Substitutions in a nanobody directed at the toxin RelE

The target was the addiction module toxin RelE from Bacteroidota: MLIKDFKLIHTDFVKKLVNTELYEMRVSVGTNEYRSILFSIDHENIIEATQVVILNGFLKKSTKDYNKQIKKAEKILNNLES

The starting binder was a nanobody, numbered sequentially along its chain: QVQLQESGGGLVQAGGSLRLSCTTSGLTSNGYVLSWFRQAPGEEREFVGAILRKIGLTDYADSVKGRFTISRDNAKNTFYLQMNSLKTEDTAVYYCAAIRIRGGRKGRYKRYWGQGTQVTVSS

Folding the sequences together gives this model.
Amino acid sequence: MLIKDFKLIHTDFVKKLVNTELYEMRVSVGTNEYRSILFSIDHENIIEATQVVILNGFLKKSTKDYNKQIKKAEKILNNLES
Amino acid sequence: QVQLQESGGGLVQAGGSLRLSCTTSGLTSNGYVLSWFRQAPGEEREFVGAILRKIGLTDYADSVKGRFTISRDNAKNTFYLQMNSLKTEDTAVYYCAAIRIRGGRKGRYKRYWGQGTQVTVSS
Repeated sequence: MLIKDFKLIHTDFVKKLVNTELYEMRVSVGTNEYRSILFSIDHENIIEATQVVILNGFLKKSTKDYNKQIKKAEKILNNLES
Repeated sequence: QVQLQESGGGLVQAGGSLRLSCTTSGLTSNGYVLSWFRQAPGEEREFVGAILRKIGLTDYADSVKGRFTISRDNAKNTFYLQMNSLKTEDTAVYYCAAIRIRGGRKGRYKRYWGQGTQVTVSS
């Protein structure tokens, strides 16, 4: 989990996750496509945010694994704010 | 009414060290990101580093990695910036800041700032 001071300008690589406050960022490293689950700290619109929390990162293997990773990210976020 | 106050700024020779402190009050939970920023004359305020208050996880701007370290002492409501191997380009007003990770609707996205402390690195 990382705290980054950056501004996301590549909307094609970031999407809002339905029924959550979370975003998914796609990162290509070599031939692999990793996913990072982000939460914007300082702005509602992540494109305008300057600080985000990267909650977890993973290599997408299946839809079932993907949903499990989203639930894990939500648990991480809930534990940080309590 | 979150309040922050920096201390420990001053004049230091290049290659030297300095430790800044930020005393906080009004933090109602551990769910805050505690950060250091800096601003040189004519420049925009830039991120230096941050620490998650609850778990102590840190992150840093590339320009200070390996030289600066952030820590916190939650019992004293204080967090710190240890600056080593200082360079003239580190000269700036340093600000501490706090923001709640995911507060309620009121105060959401509000960053609270200290007044700043001057750090001057001479050659």

All structures and binding outcomes described here were computed rather than measured.

With Lys54Ser and Asp59Met in place in CDR2, predicted binding was far weaker than for the starting design, which remained the baseline. Lys54 had hydrogen-bonded to the target's Asn79 backbone and Ser82, while Asp59 lay against target Ile3. Serine probably lacked lysine's reach, but the variant could not be placed reliably and neither substitution was isolated.

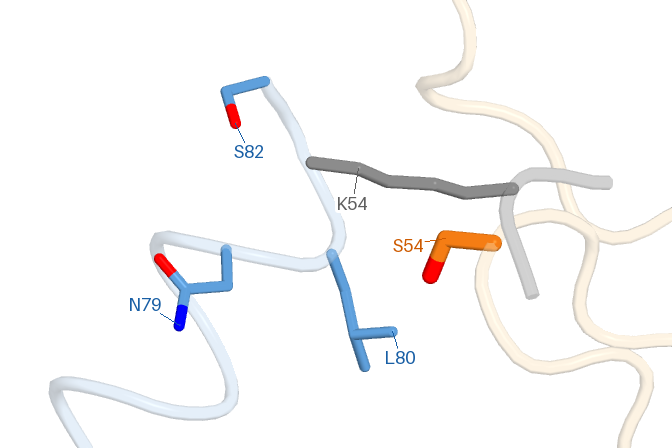
Lys54Ser overlaid on the earlier pose near target Asn79, Leu80 and Ser82, with the old side chain gray, the new one orange and target residues blue. Each close-up shows one of several predicted models, with close polar atoms joined by dashes; the text counts only contacts that most of the models share.

Once Arg102Leu and Arg111Thr were introduced in CDR3, the binder was predicted to hold the target far more loosely. Arg102 had formed salt bridges with target Glu21 and Glu81, and Arg111 with Asp42. No dependable pose emerged, plausibly because neutral side chains left these acids without partners.

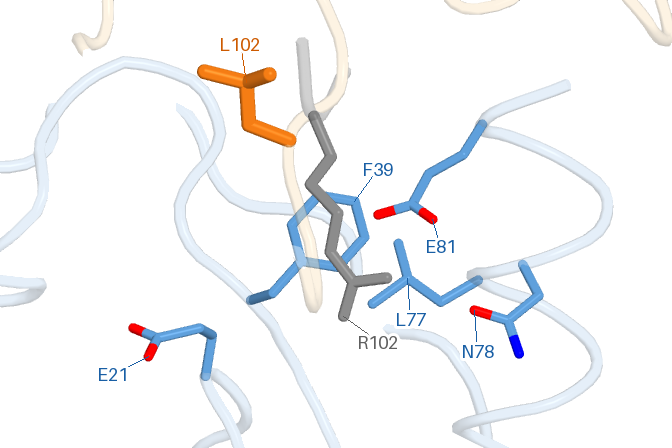
Arg102Leu beside target Glu21, Phe39, Leu77, Asn78 and Glu81.

Following Leu52Phe in CDR2 and Arg102Asn, the modelled complex showed severely impaired binding and an uncertain arrangement. Leu52 had rested against target Ile3 and Leu80, where a ring may have been too bulky. Asparagine could offer neither the charge of Arg102 nor its long contact with target Phe39 and Leu77.

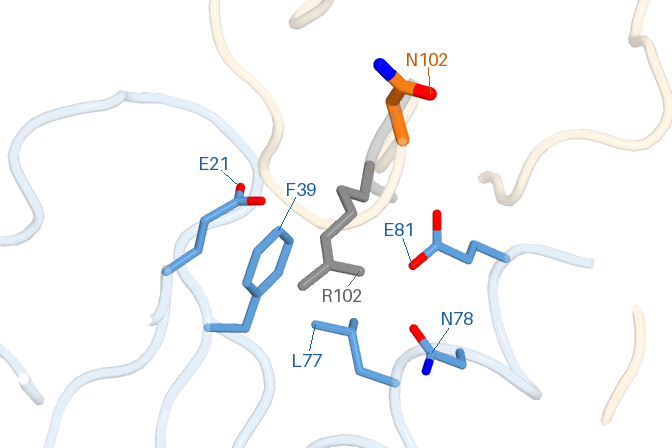
Arg102Asn overlaid on the earlier pose near target Glu21, Phe39 and Glu81.

Ala50Gly in CDR2, together with Arg111Asp, greatly worsened predicted binding and left no trustworthy pose. Glycine removed the methyl group that had touched target Ile3. Aspartate replaced an arginine bonded to target Asp42 and Gln51, probably turning attraction into repulsion.

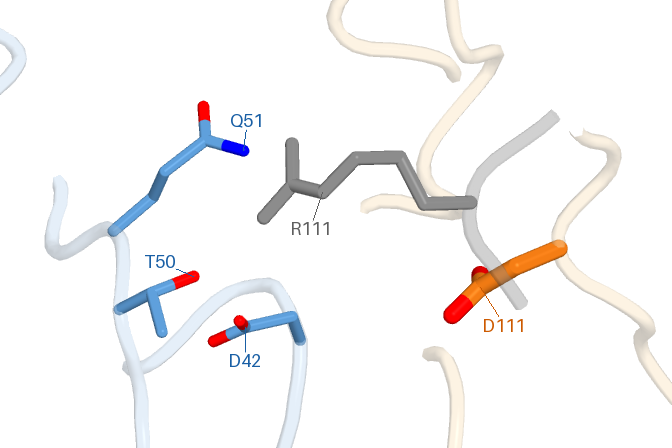
Arg111Asp beside target Asp42, Thr50 and Gln51.

Gly103Arg and Lys106Arg, both in CDR3, moved predicted binding upward, and this variant became the baseline. Where glycine had made no lasting contact, Arg103 lay along target Glu21, Phe39 and Leu77, hydrogen-bonded to Asn78 and formed a salt bridge with Glu81. It largely took over from the binder's Arg102, while the Gly104 backbone bonded to target Glu21. Position 106 stayed clear of the target, so Arg103 was the likelier contributor, though it was not tested alone.

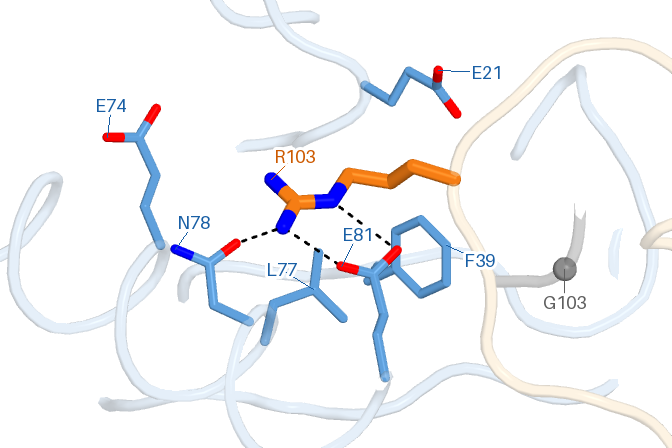
Gly103Arg, with the old binder overlaid on the new pose, near target Glu21, Phe39, Leu77, Asn78 and Glu81.

Predicted affinity after Ser35Leu in CDR1 and Ile101Lys in CDR3 turned out far lower, with no reliable placement. Leucine could not keep the hydrogen bond from Ser35 to target Gln51. Lysine put a charge where isoleucine had met target Phe39 and Leu80, a nonpolar setting likely to disfavor it.

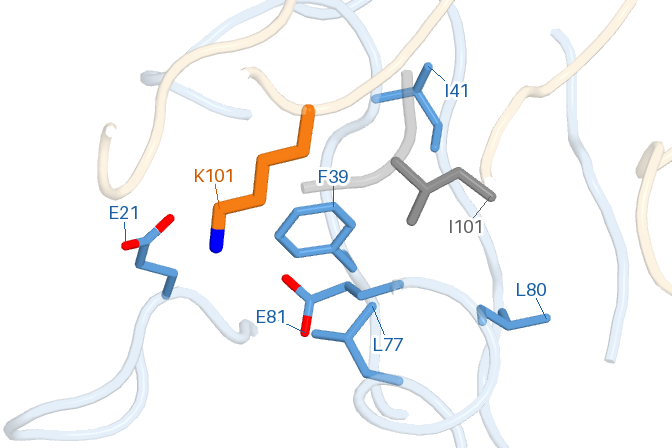
Ile101Lys overlaid on the earlier pose near target Phe39, Ile41 and Leu80.

With Ser35Asn and Arg102Thr in place, computed binding was stronger, and both were carried forward. The contacts did not explain the gain: Asn35 only grazed target Gln51, and the binder's Gly104 lost its bond to Glu21. Thr102 merely brushed target Phe39 and Glu81, as Arg102 had by this stage. That arginine had apparently become dispensable once Arg103 was present.

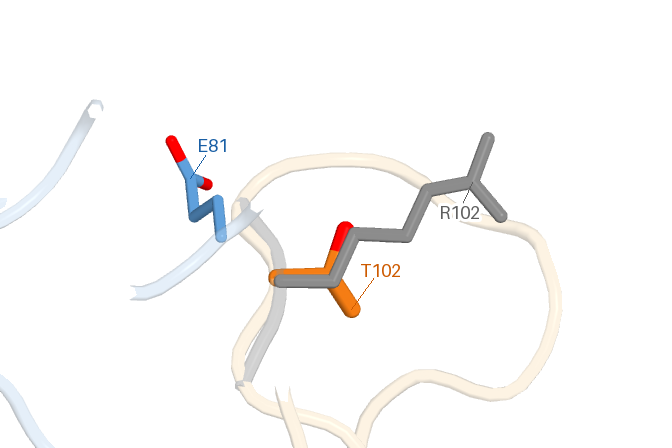
Arg102Thr beside target Glu81.

Once Leu52Ile and Leu57Phe were made in CDR2, the binder was expected to bind about as before, and the baseline stood. Ile52 gave up contact with target Ile3 and only skimmed Met1 and Leu80, while Phe57 leaned on Met1 as leucine had. This nonpolar patch seemed to tolerate some reshaping.

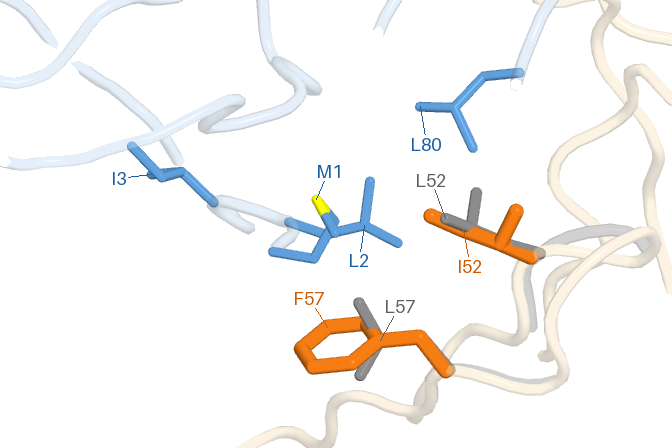
Leu57Phe and Leu52Ile beside target Met1, Ile3 and Leu80.

Following Asn35Thr and Lys54His, the complex showed impaired predicted binding. Thr35 restored a hydrogen bond to target Gln51, but His54 kept none of lysine's bonds to Asn79 and Ser82. These target residues lie at the end of a helix, where exposed carbonyl oxygens suit an amine on a long, flexible arm. That loss probably outweighed the regained bond.

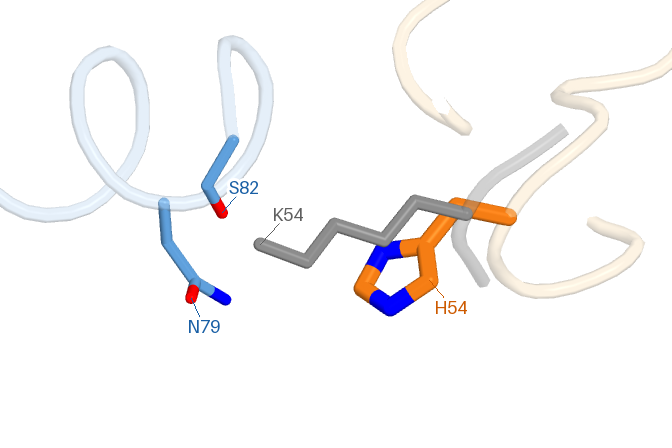
Lys54His beside target Asn79 and Ser82.

Lys54Ser combined with Arg111Glu sharply worsened predicted binding, and the pose became uncertain. The pair shortened the side chain that had reached target Asn79 and Ser82 and substituted an acid for the partner of target Asp42. Either could have been responsible.

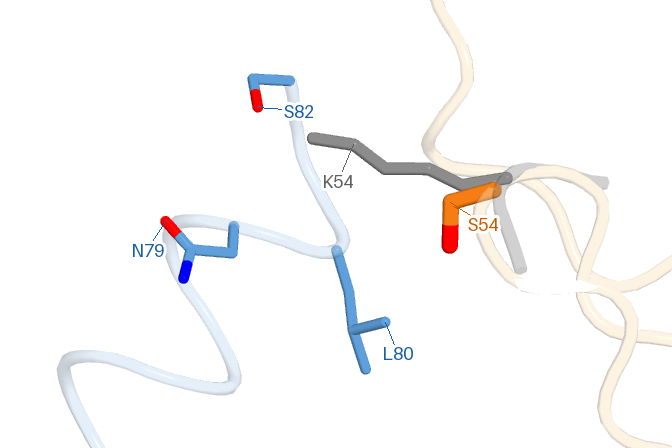
Lys54Ser beside target Asn79, Leu80 and Ser82.

Asn35Ser, with Tyr109Phe in CDR3, left predicted binding essentially level and was not retained. Ser35 recovered the hydrogen bond to target Gln51, and Phe109 covered the target loop from Ile41 to Glu44 just as tyrosine had. Neither that bond nor the tyrosine hydroxyl appeared decisive.

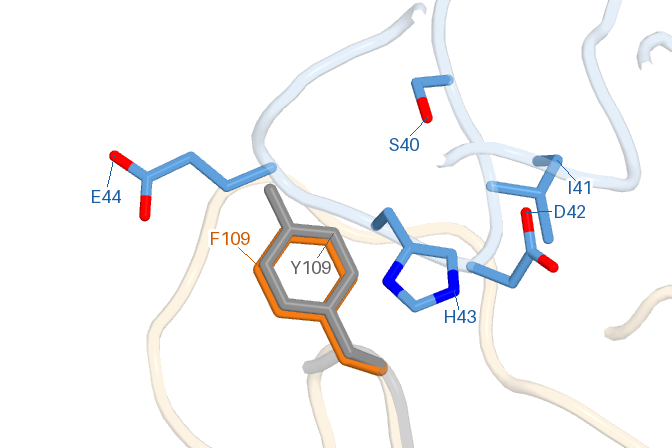
Tyr109Phe beside the target loop from Ser40 to Glu44.

Predicted affinity following Arg103Asp and Tyr109Asn came out far lower, and the binder could not be positioned with confidence. Aspartate brought negative charge to a site flanked by target Glu21 and Glu81, where repulsion was likely. Asparagine also removed the ring that had covered target Ile41 to Glu44.

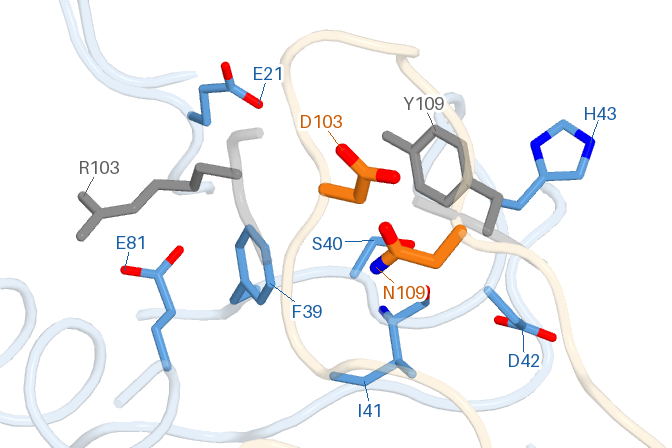
Arg103Asp and Tyr109Asn overlaid on the earlier pose near target Glu21, Phe39, Asp42, His43 and Glu81.

With Thr102Ile and Arg103Ser in place, modelled binding was weaker than for the baseline. Position 102 remained peripheral. Ser103 still touched target Phe39 and hydrogen-bonded to Glu81, but lost the salt bridge and the reach to Glu21, Leu77 and Asn78. A renewed bond from the binder's Gly104 to Glu21 did not appear to compensate.

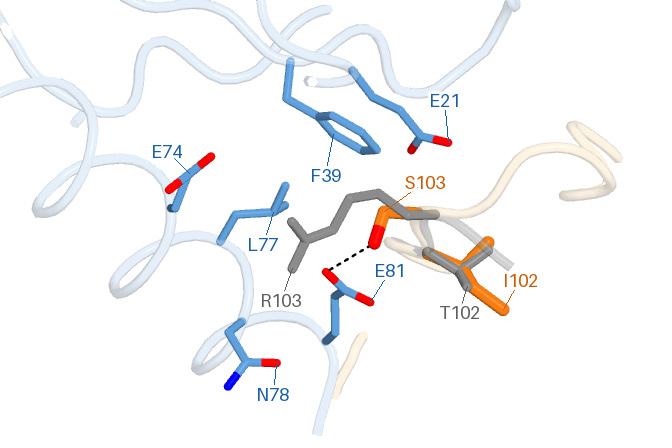
Arg103Ser and Thr102Ile near target Glu21, Phe39, Leu77, Asn78 and Glu81.

Once Gly104Asn and Tyr109Gln were introduced in CDR3, the binder was predicted to bind more tightly, and this became the baseline. Asn104 made no persistent contact. Gln109 covered less of the target than tyrosine but formed a backbone-to-backbone hydrogen bond with Asp42. The binder's Arg105 now lay against target Phe39 and bonded to the backbone of Ser40 and Ile41, while its Arg108 left Glu21. The gain may have come from this rearrangement of CDR3, which either substitution could have prompted.

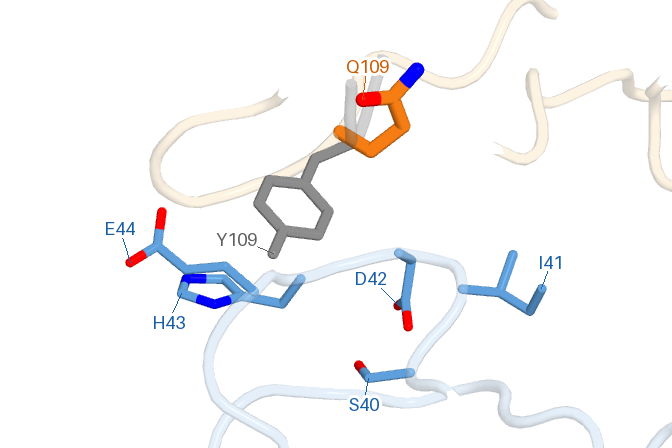
Tyr109Gln beside the target loop from Ser40 to Glu44.

Following Ile55Ser in CDR2 and Arg105Trp, the complex showed greatly impaired predicted binding. Ser55 lost isoleucine's contact with target Met1. Trp105 lay across target Ile41 to Glu44 but made none of arginine's hydrogen bonds to the backbone of Ser40, Ile41 and His43. Aromatic surface seemed a poor replacement for a guanidinium group, which can donate to several carbonyls at once.

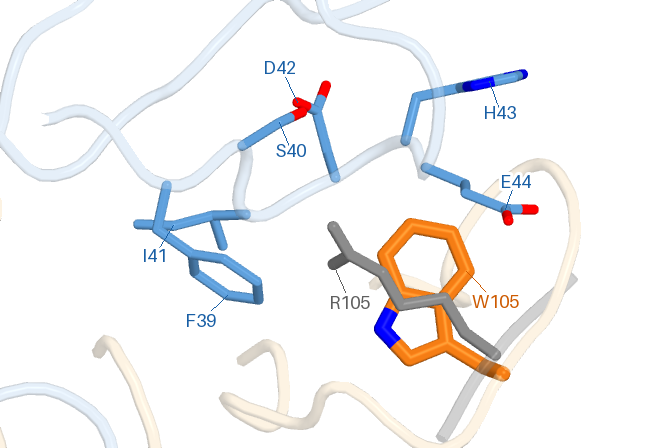
Arg105Trp beside target residues Phe39 to Glu44.

Arg105His and Arg108Asn worsened predicted binding by a wide margin. In the baseline, Arg108 formed a salt bridge with target Asp42, lay against His43 and bonded to the Glu48 backbone. Neither shorter replacement stayed in touch with the target, and the binder's Gly107 lost its bonds to Glu44, suggesting that the arginines had held this stretch of CDR3 in place.

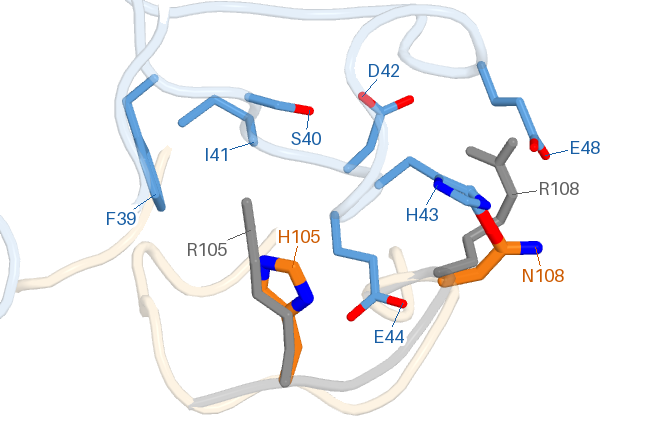
Arg105His and Arg108Asn near target Phe39 to Glu44 and Glu48.

Arg100Tyr in CDR3 and Arg108Leu sent predicted binding steeply downward. Tyr100 preserved arginine's hydrogen bond to the target's Glu81 backbone. Leu108 still touched target His43 but lost the links to Asp42 and Glu48, making it the more visible cause, although both substitutions removed positive charge near acidic residues.

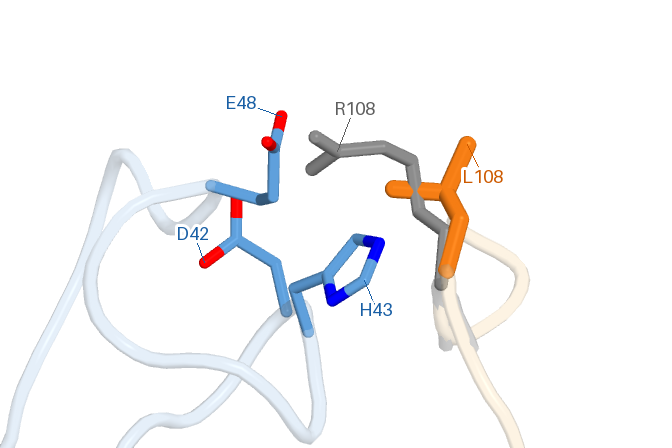
Arg108Leu beside target Asp42, His43 and Glu48.

Predicted affinity after Ala50Trp and Arg100Lys turned out lower. Trp50 still met target Ile3, but the binder's Asp59 lost contact with Ile3 and its Leu52 with Leu80, perhaps through crowding. Lys100 kept the charge yet lost the bond to the target's Glu81 backbone.

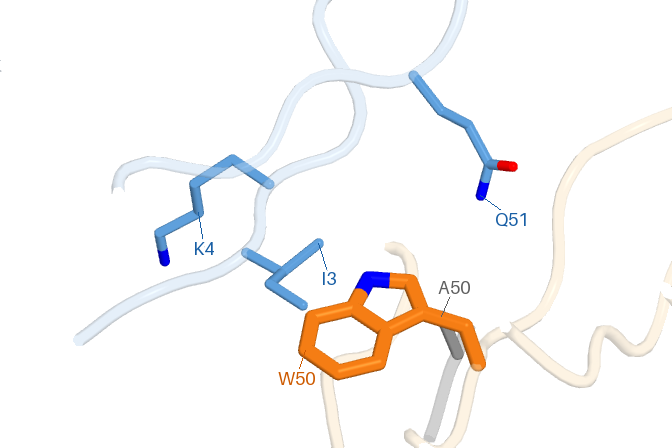
Ala50Trp beside target Ile3, Lys4 and Gln51.

The best design carried Ser35Asn, Arg102Thr, Gly103Arg, Gly104Asn, Lys106Arg and Tyr109Gln. It had a confidently modelled interface and was predicted to bind far better than the starting nanobody.

Its sequence was: QVQLQESGGGLVQAGGSLRLSCTTSGLTSNGYVLNWFRQAPGEEREFVGAILRKIGLTDYADSVKGRFTISRDNAKNTFYLQMNSLKTEDTAVYYCAAIRITRNRRGRQKRYWGQGTQVTVSS

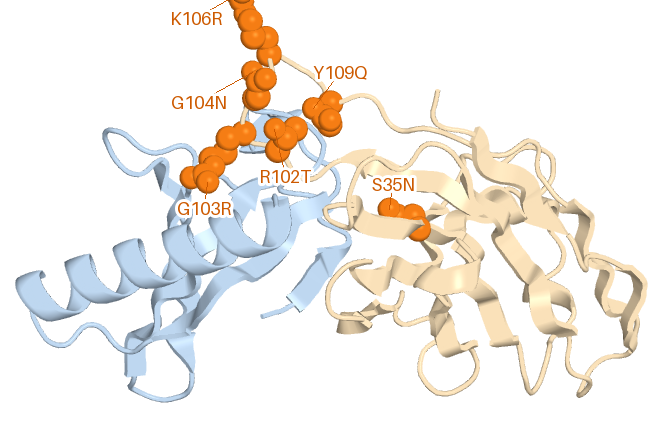
The whole final complex, with the target pale blue, the binder pale orange and side chains differing from the start as orange spheres.

The predictions favored long, positively charged side chains against this target's acids and exposed backbone, although substitutions were always tested in pairs. Binder Arg103 served the patch around target Glu21, Phe39 and Glu81, while Arg105, Arg108 and Arg111 gripped the region around Asp42, helped by the backbone of Gly107 and Gln109. Lys54 reached target Asn79 and Ser82, and Arg100 the Glu81 backbone. Modest nonpolar side chains at binder positions 50, 52, 55 and 101 suited target Met1, Ile3 and Leu80. There was more latitude at 35, 57 and, with Arg103 present, 102. The predictions argued against acids at 103 or 111, charge at 101, shorter side chains at 54, great bulk at 50, and neutral replacements for the arginines around target Asp42.